A binder for this site on a Chloroflexota response regulator receiver protein has to cover exposed methionines and small hydrophobic residues while also accommodating the glutamates and arginines around them. Nothing was measured in a lab: all structures and outcomes here were computed.

Target sequence: MSRPKILIVDDNPVALSLMRDTLELEESYEVLTTSDPREVLQLCREQLPDLVLMDLQMPKMDGYEVTRRLKADARTRDIPVVALTASRLSVEDMGRAMEAGCAGYLQKPVPRSLLLEAVQRYLRRQTTR

Starting minibinder: LRRFSKNSTPEERAREAEIEKEAAKTVPELVKYFKRKYPGISDEELEELSEPIYDFALGRVLQ

Modelled complex:
Amino acid sequence: MSRPKILIVDDNPVALSLMRDTLELEESYEVLTTSDPREVLQLCREQLPDLVLMDLQMPKMDGYEVTRRLKADARTRDIPVVALTASRLSVEDMGRAMEAGCAGYLQKPVPRSLLLEAVQRYLRRQTTR
Amino acid sequence: LRRFSKNSTPEERAREAEIEKEAAKTVPELVKYFKRKYPGISDEELEELSEPIYDFALGRVLQ
């Protein structure tokens, strides 16, 4: 069986490397990374990841807008998107993330155990269809 | 998660229960948000949001 494919989108290189290394160390996942939100739509259409971890707070492109575009496209709309945030979200910001189509969120820095648990949770939901 | 139910210590169970209790406080706030923003929202539409509502509430607590 091919390993589940996880795309991590974050313009902070330290956060990106830490999450990638954590997931790759499990040897259970194929990990793709990008620090450029403008690449996300094309990567998702081409690579069809099983999960996207999406930094919503990037300076060049609104991660909410990228998520909305993924959910509007029939080829990518079923890919779960989990938001990554630098701070605890207000109820209003949680609502905006949910309206964009995010399935949940994690606050950075994400502890290793929470990252692994979250990945397993959202990948397993894909098999209940 | 299944591994918590069988071999967890009393301290681990208490922590898990506190996390769930704190997450449950956020759920009605999110429901109110959606009812306020979408006054005609149906019970079926809110039920479709139940998983993400709980997952977001959980994320707020677990930091």

The binder had 63 residues, so every higher number below belongs to the target. At the start, its first helix lay across target Val91 to Glu99. Its second set Phe56 among target Met94, Ala97, Met98 and Cys102 to Tyr105, and brought Asp55 to Tyr122 and Arg125. Each trial mutated the best design so far, called the working design, and was compared with it.

Trial 1, Glu51Leu/Asp55Glu, left the modelled interface about the same. Leu51 rested against target Arg125 as the glutamate had. Glu55 kept the aspartate's hydrogen bond to Tyr122 and salt bridge to Arg125 and also reached Arg121, with no net benefit. The starting sequence remained the working design.

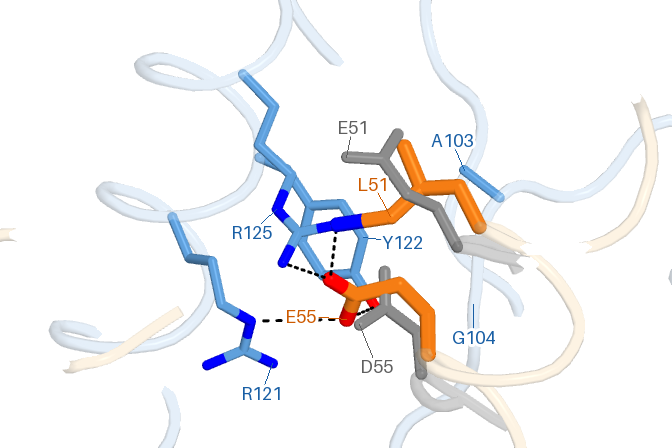
Glu51Leu/Asp55Glu, with old side chains in gray, new ones in orange, and target residues including Arg121, Tyr122 and Arg125 in blue. Here and below, any dashes link polar atoms that lie close in one sampled model; the text goes by what most predictions agree on, which may be fewer bonds.

With Gly59Leu/Arg60Pro in trial 2, the modelled interface improved. Gly59 had only grazed target Tyr105, whereas leucine lay against Leu106 and Tyr122. Pro60 stayed on Tyr105, giving up the arginine's backbone hydrogen bond there and its contact with Met94, but removing a positive charge from beside Arg88. Better packing, less repulsion or both may have helped. Both mutations were carried forward.

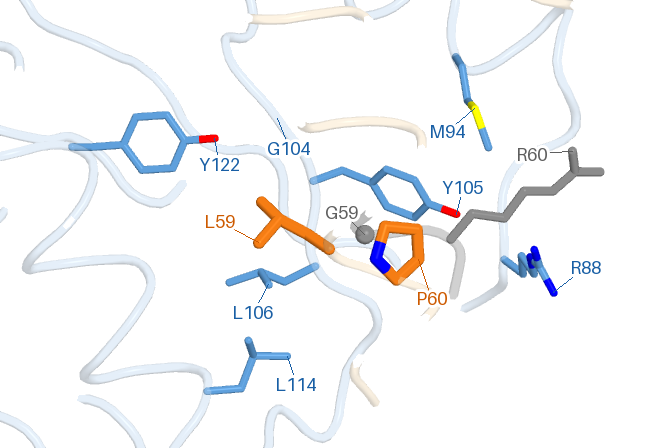
Gly59Leu/Arg60Pro beside target Arg88, Met94, Tyr105, Leu106 and Tyr122.

Trial 3 introduced Phe34Glu/Phe56Met/Leu59Met, and the modelled interface deteriorated sharply. The binder could no longer be placed reliably. Both phenylalanines had covered target Met98, and Leu59 had met Leu106 and Tyr122. Removing aromatic rings and putting a carboxylate near a methionine probably suited this patch poorly, though no single mutation could be blamed.

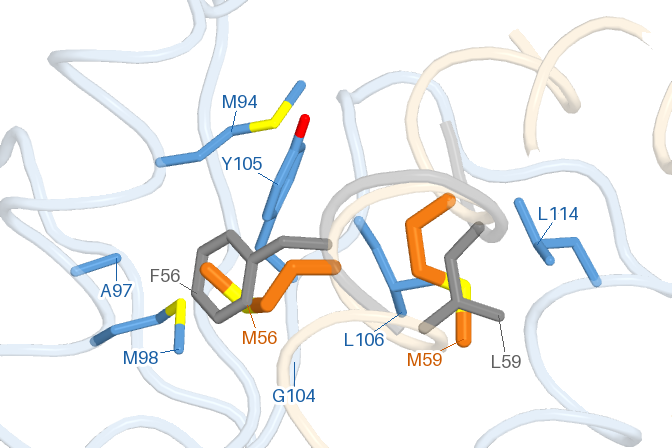
Phe56Met/Leu59Met with target Met94, Met98, Tyr105 and Leu106.

Tyr33Met/Leu49Ala, in trial 4, caused a large deterioration of the modelled interface and left the binder's position uncertain. Tyr33 had lain over target Glu92 and Gly95 and hydrogen-bonded to Glu99, a bond methionine cannot donate. Leu49 had hardly reached Met98, but may have supported the binder's own fold.

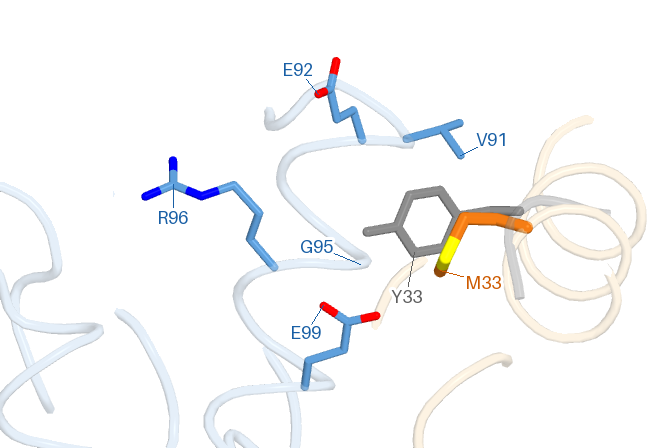
Tyr33Met near target Glu92, Gly95 and Glu99.

In trial 5, Asp55Glu alone made the modelled interface deteriorate greatly. Both acids formed salt bridges with target Arg121 and Arg125 and a hydrogen bond with Tyr122, while packing shifted from Tyr122 to Arg125. So small a shift hardly explained the loss. The mutation had been tolerated in trial 1, suggesting that its effect depended on the surrounding binder residues.

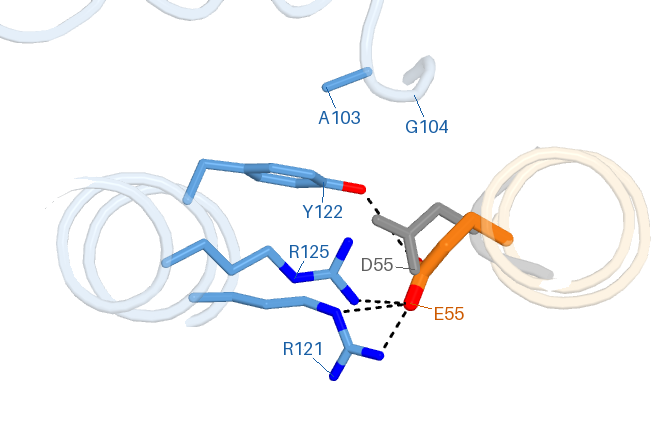
Asp55Glu among target Arg121, Tyr122 and Arg125.

Trial 6 paired Lys37Arg/Pro60Val, and the modelled interface deteriorated severely. Arg37 retained the salt bridge to target Glu99 without the lysine's packing, and Val60 only brushed Tyr105, where proline had sat closely. Binder Leu62 gained contact with Glu117, but Thr26 left Met94, Pro52 left Met98, and Asp55 lost its bridge to Arg121. These scattered changes suggested that the binder had shifted.

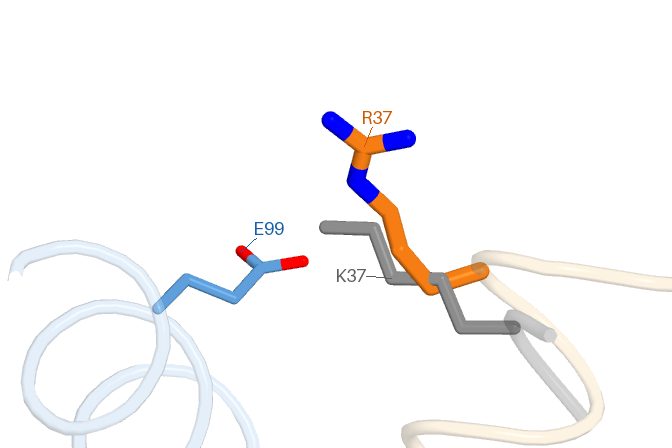
Lys37Arg opposite target Glu99.

After Thr26Gly/Leu30Phe/Leu59Val in trial 7, the modelled interface deteriorated steeply, with no dependable binding arrangement. Thr26 had touched target Met94, Leu30 had fitted among Val91, Met94 and Met98, and Leu59 had reached Leu106 and Tyr122. Glycine could have loosened the helix, phenylalanine crowded its site, or valine fallen short.

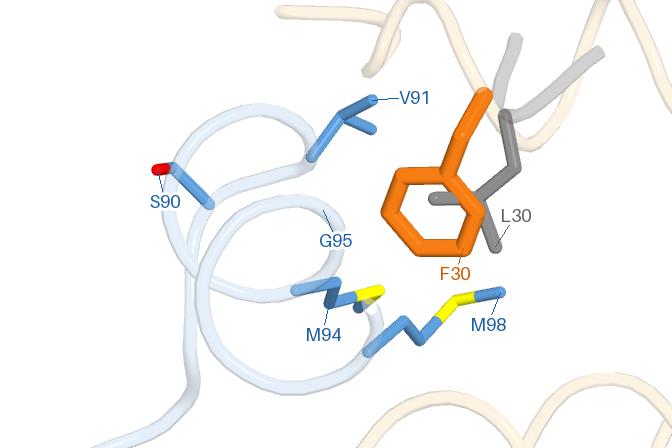
Leu30Phe, laid onto the earlier design's pose, with target Val91, Met94 and Met98.

Trial 8 brought Pro52Thr/Ile53Met/Pro60His, and the modelled interface improved. Where proline had met only target Tyr105, His60 lay against Arg88, Met94 and Tyr105 and hydrogen-bonded to Arg88 and Tyr105. A mostly neutral ring that both donates and accepts hydrogen bonds plausibly suited this spot. Thr52 and Met53 kept their predecessors' contact with Met98, and Thr52 added Ala103.

Elsewhere, binder Leu49 settled onto Met98, Glu51 bridged to Arg125, and Leu59 traded Leu106 for Gly104, while Thr26 drew back from Met94 and Asp55 lost its hydrogen bond to Tyr122. The credit could not be divided, and all three mutations entered the working design.

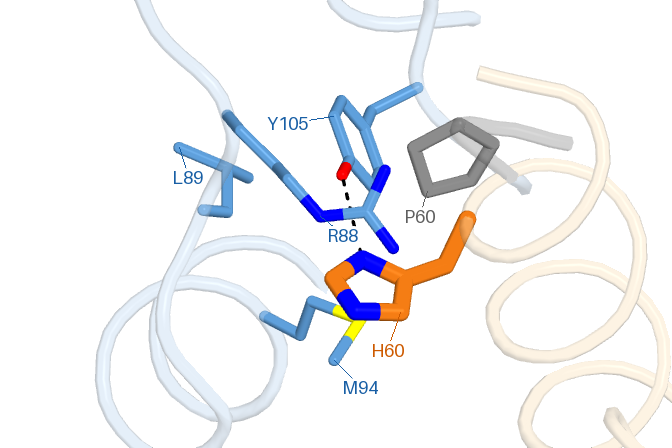
Pro60His with target Arg88, Leu89, Met94 and Tyr105.

Arg15Ile/Tyr33Asp/Gln63Glu made the modelled interface deteriorate drastically in trial 9, and no trustworthy pose emerged. Arg15 had had no lasting contact with the target. Aspartate at 33 replaced a ring lying on target Glu92 and Glu99 with a charge they would probably repel. Gln63 had hydrogen-bonded to the backbone of Tyr105 and Gln107, and glutamate lacks its side-chain donor.

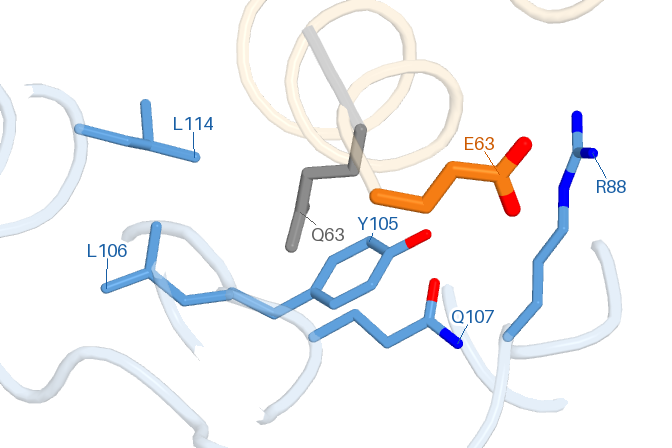
Gln63Glu near target Arg88, Tyr105, Leu106, Gln107 and Leu114.

Trial 10 tested Arg3Leu/Glu29Arg/Leu30Tyr, under which the modelled interface deteriorated greatly. Position 3 made no consistent contact before or after, and Arg29 largely lost the glutamate's contact with target Val91. Tyr30 touched Val91 and Met94 as well as the leucine's partner, Met98. Although binder Asp55 regained its hydrogen bond to Tyr122, Phe34 came off Gly95, Leu49 off Met98 and Leu59 off Tyr122. The larger ring may have propped the surfaces apart.

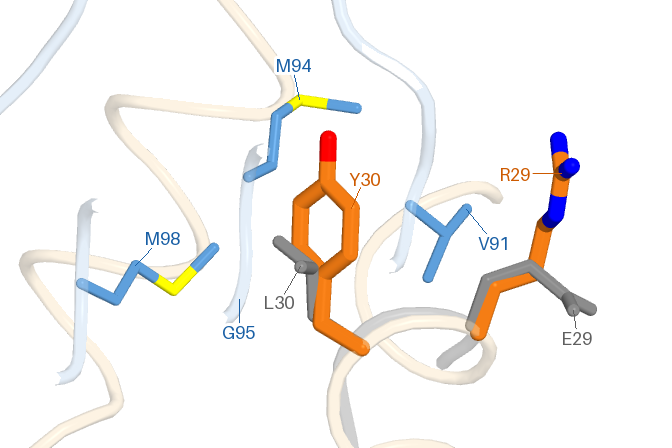
Glu29Arg/Leu30Tyr facing target Val91, Met94, Gly95 and Met98.

For Leu49Ser/Met53Ile/His60Lys, trial 11, the result was a heavy deterioration of the modelled interface. Ser49 let go of target Met98, as did binder Leu30, though Ile53 stayed on it. Lys60 kept contact with Met94 and made a backbone hydrogen bond to Tyr105, but replaced the histidine's bonds to Arg88 with a nearby like charge. Repulsion and thinner coverage of Met98 were both plausible causes.

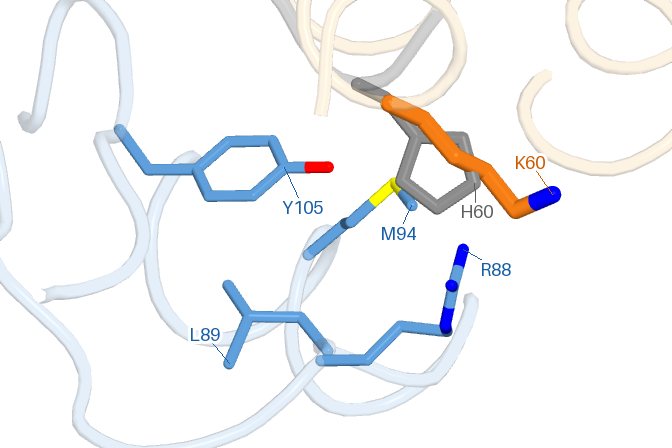
His60Lys beside target Arg88, Met94 and Tyr105.

When trial 12 applied Leu30Trp/Lys37Asn, the modelled interface deteriorated sharply, and the binder's placement became unreliable. Leu30 had rested on target Met98, where tryptophan may have been too bulky, in keeping with the other aromatics tried at 30. Asparagine, short and neutral, could not replace the salt bridge from Lys37 to target Glu99.

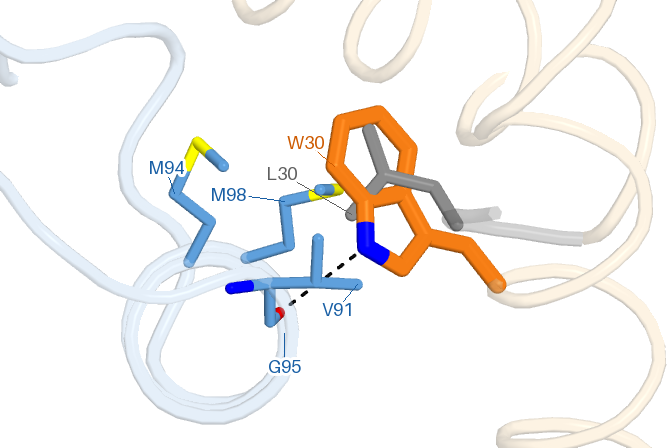
Leu30Trp with target Val91, Met94, Gly95 and Met98.

Arg3Tyr, in trial 13, made no appreciable difference to the modelled interface. The arginine had had no regular partner, and the tyrosine merely skimmed target Glu117 and Arg121, so this loop position appeared peripheral. The mutation was not kept.

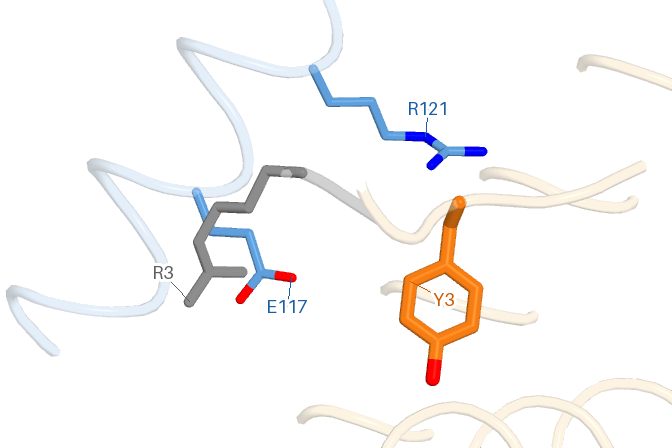
Arg3Tyr near target Glu117 and Arg121, with the old binder laid onto the new pose.

Trial 14, Phe34Leu/Met53Ser, saw the modelled interface deteriorate severely. Phe34 had spanned target Gly95, Met98 and Glu99, but leucine reached only Met98, and Ser53 retained little of the methionine's contact with that residue. Packing also lapsed between binder Tyr33 and Glu99, Leu49 and Met98, and Glu51 and Arg125. The smaller side chains probably left a gap around Met98.

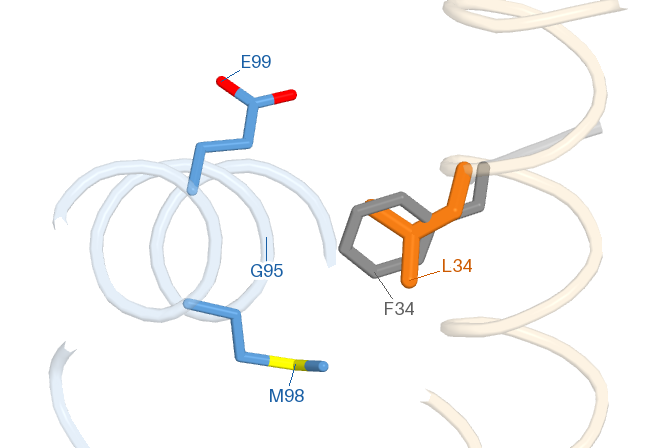
Phe34Leu against target Gly95, Met98 and Glu99.

With Thr26Ile in trial 15, the modelled interface improved. Both side chains only grazed target Met94, so the contacts did not explain the gain. Isoleucine is more hydrophobic and more at home in a helix, which may have steadied this stretch of the binder. It joined the working design.

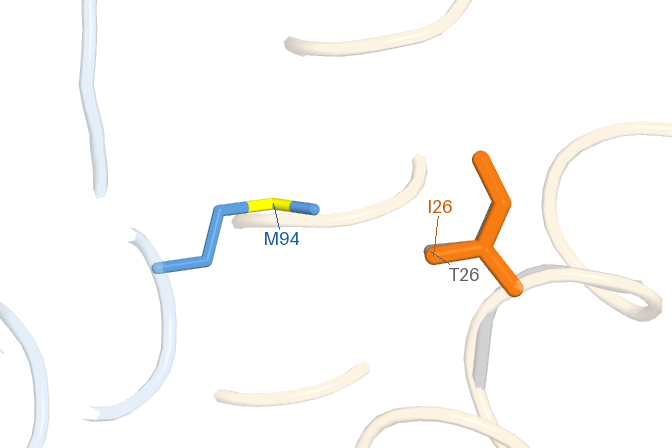
Thr26Ile next to target Met94.

Trial 16 tried Lys37Arg by itself, and the modelled interface was essentially unchanged. Arginine again kept the salt bridge to target Glu99 while losing the packing. This pointed to Pro60Val as the likelier cause of the loss in trial 6, although the background had since changed. Lys37 stayed.

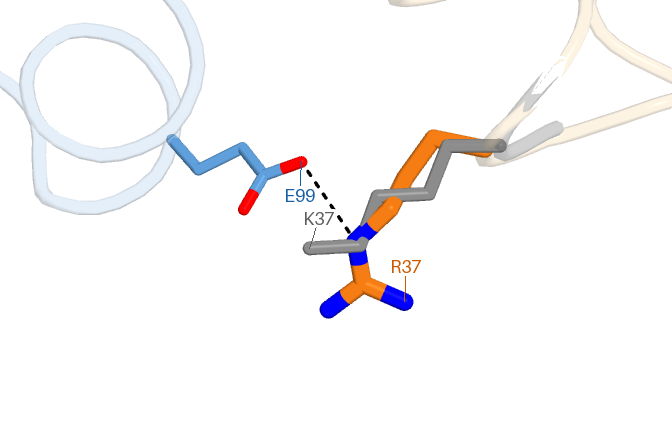
Lys37Arg with target Glu99.

Under Leu49Met in trial 17, the modelled interface held roughly steady. Methionine lay against target Met98 as leucine had, suggesting that either hydrophobic side chain could fill this space. The working design kept leucine.

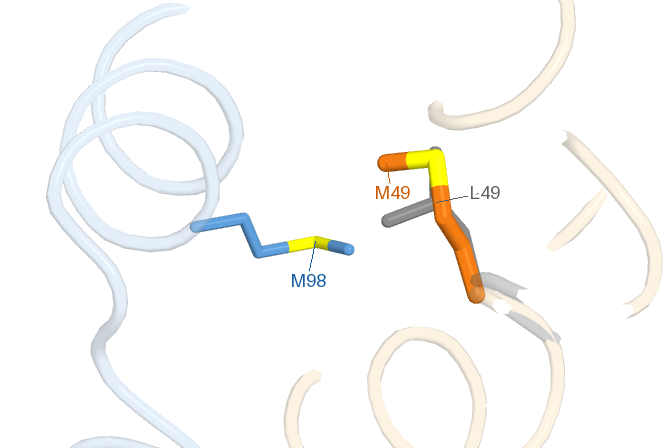
Leu49Met beside target Met98.

Trial 18 combined Tyr38Leu/Leu62Phe, and the modelled interface deteriorated. Leu38 lost the tyrosine's hydrogen bond and packing with target Glu99, whereas Phe62 preserved the contact with Leu114. Binder Leu30 also slipped off Val91 and Phe34 off Gly95, and Lys37 no longer lay closely along Glu99. Losing the tyrosine seemed the likelier cause, though it was not tested alone.

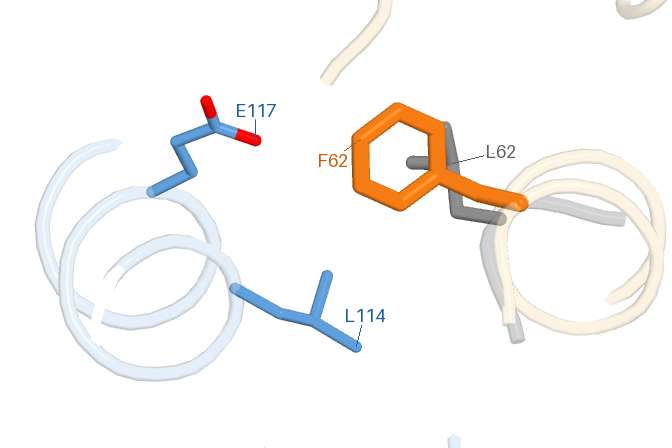
Leu62Phe near target Leu114 and Glu117.

The best design overall was the one from trial 15, carrying Thr26Ile/Pro52Thr/Ile53Met/Gly59Leu/Arg60His relative to the start. Its modelled interface was greatly improved over the original and was predicted with confidence.

Final sequence: LRRFSKNSTPEERAREAEIEKEAAKIVPELVKYFKRKYPGISDEELEELSETMYDFALLHVLQ

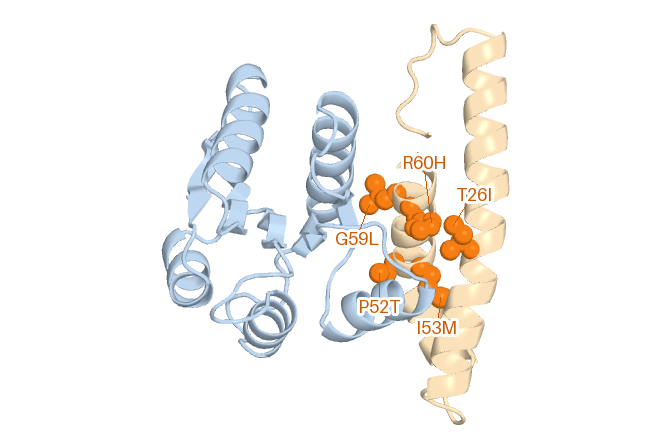
The whole final complex, with the target in pale blue, the binder in pale orange, and side chains that differ from the start as orange spheres.

The predictions favored a hydrophobic enclosure for target Met98, built from binder Leu30, Phe34, Leu49, Thr52, Met53 and Phe56. The preferred designs had aromatic rings at 34 and 56, leucine at 30, and leucine or methionine at 49, with isoleucine nearby at 26 and Leu59 extending the packing to target Gly104 and Tyr122. Around this core they matched the polar groups: Tyr33, Tyr38 and a positive residue at 37 for target Glu99, a short acid at 55 for Arg121 and Arg125, histidine at 60 for Arg88 and Tyr105, and glutamine at 63 for the backbone of the target's strand.

The predictions went against designs with aromatics at 30, acids at 33, 34 or 63, smaller side chains at 34, 49 or 53, or a positive charge at 60. Most of these preferences were inferred from mutations made together, so they were better supported as a pattern than as rules for single positions.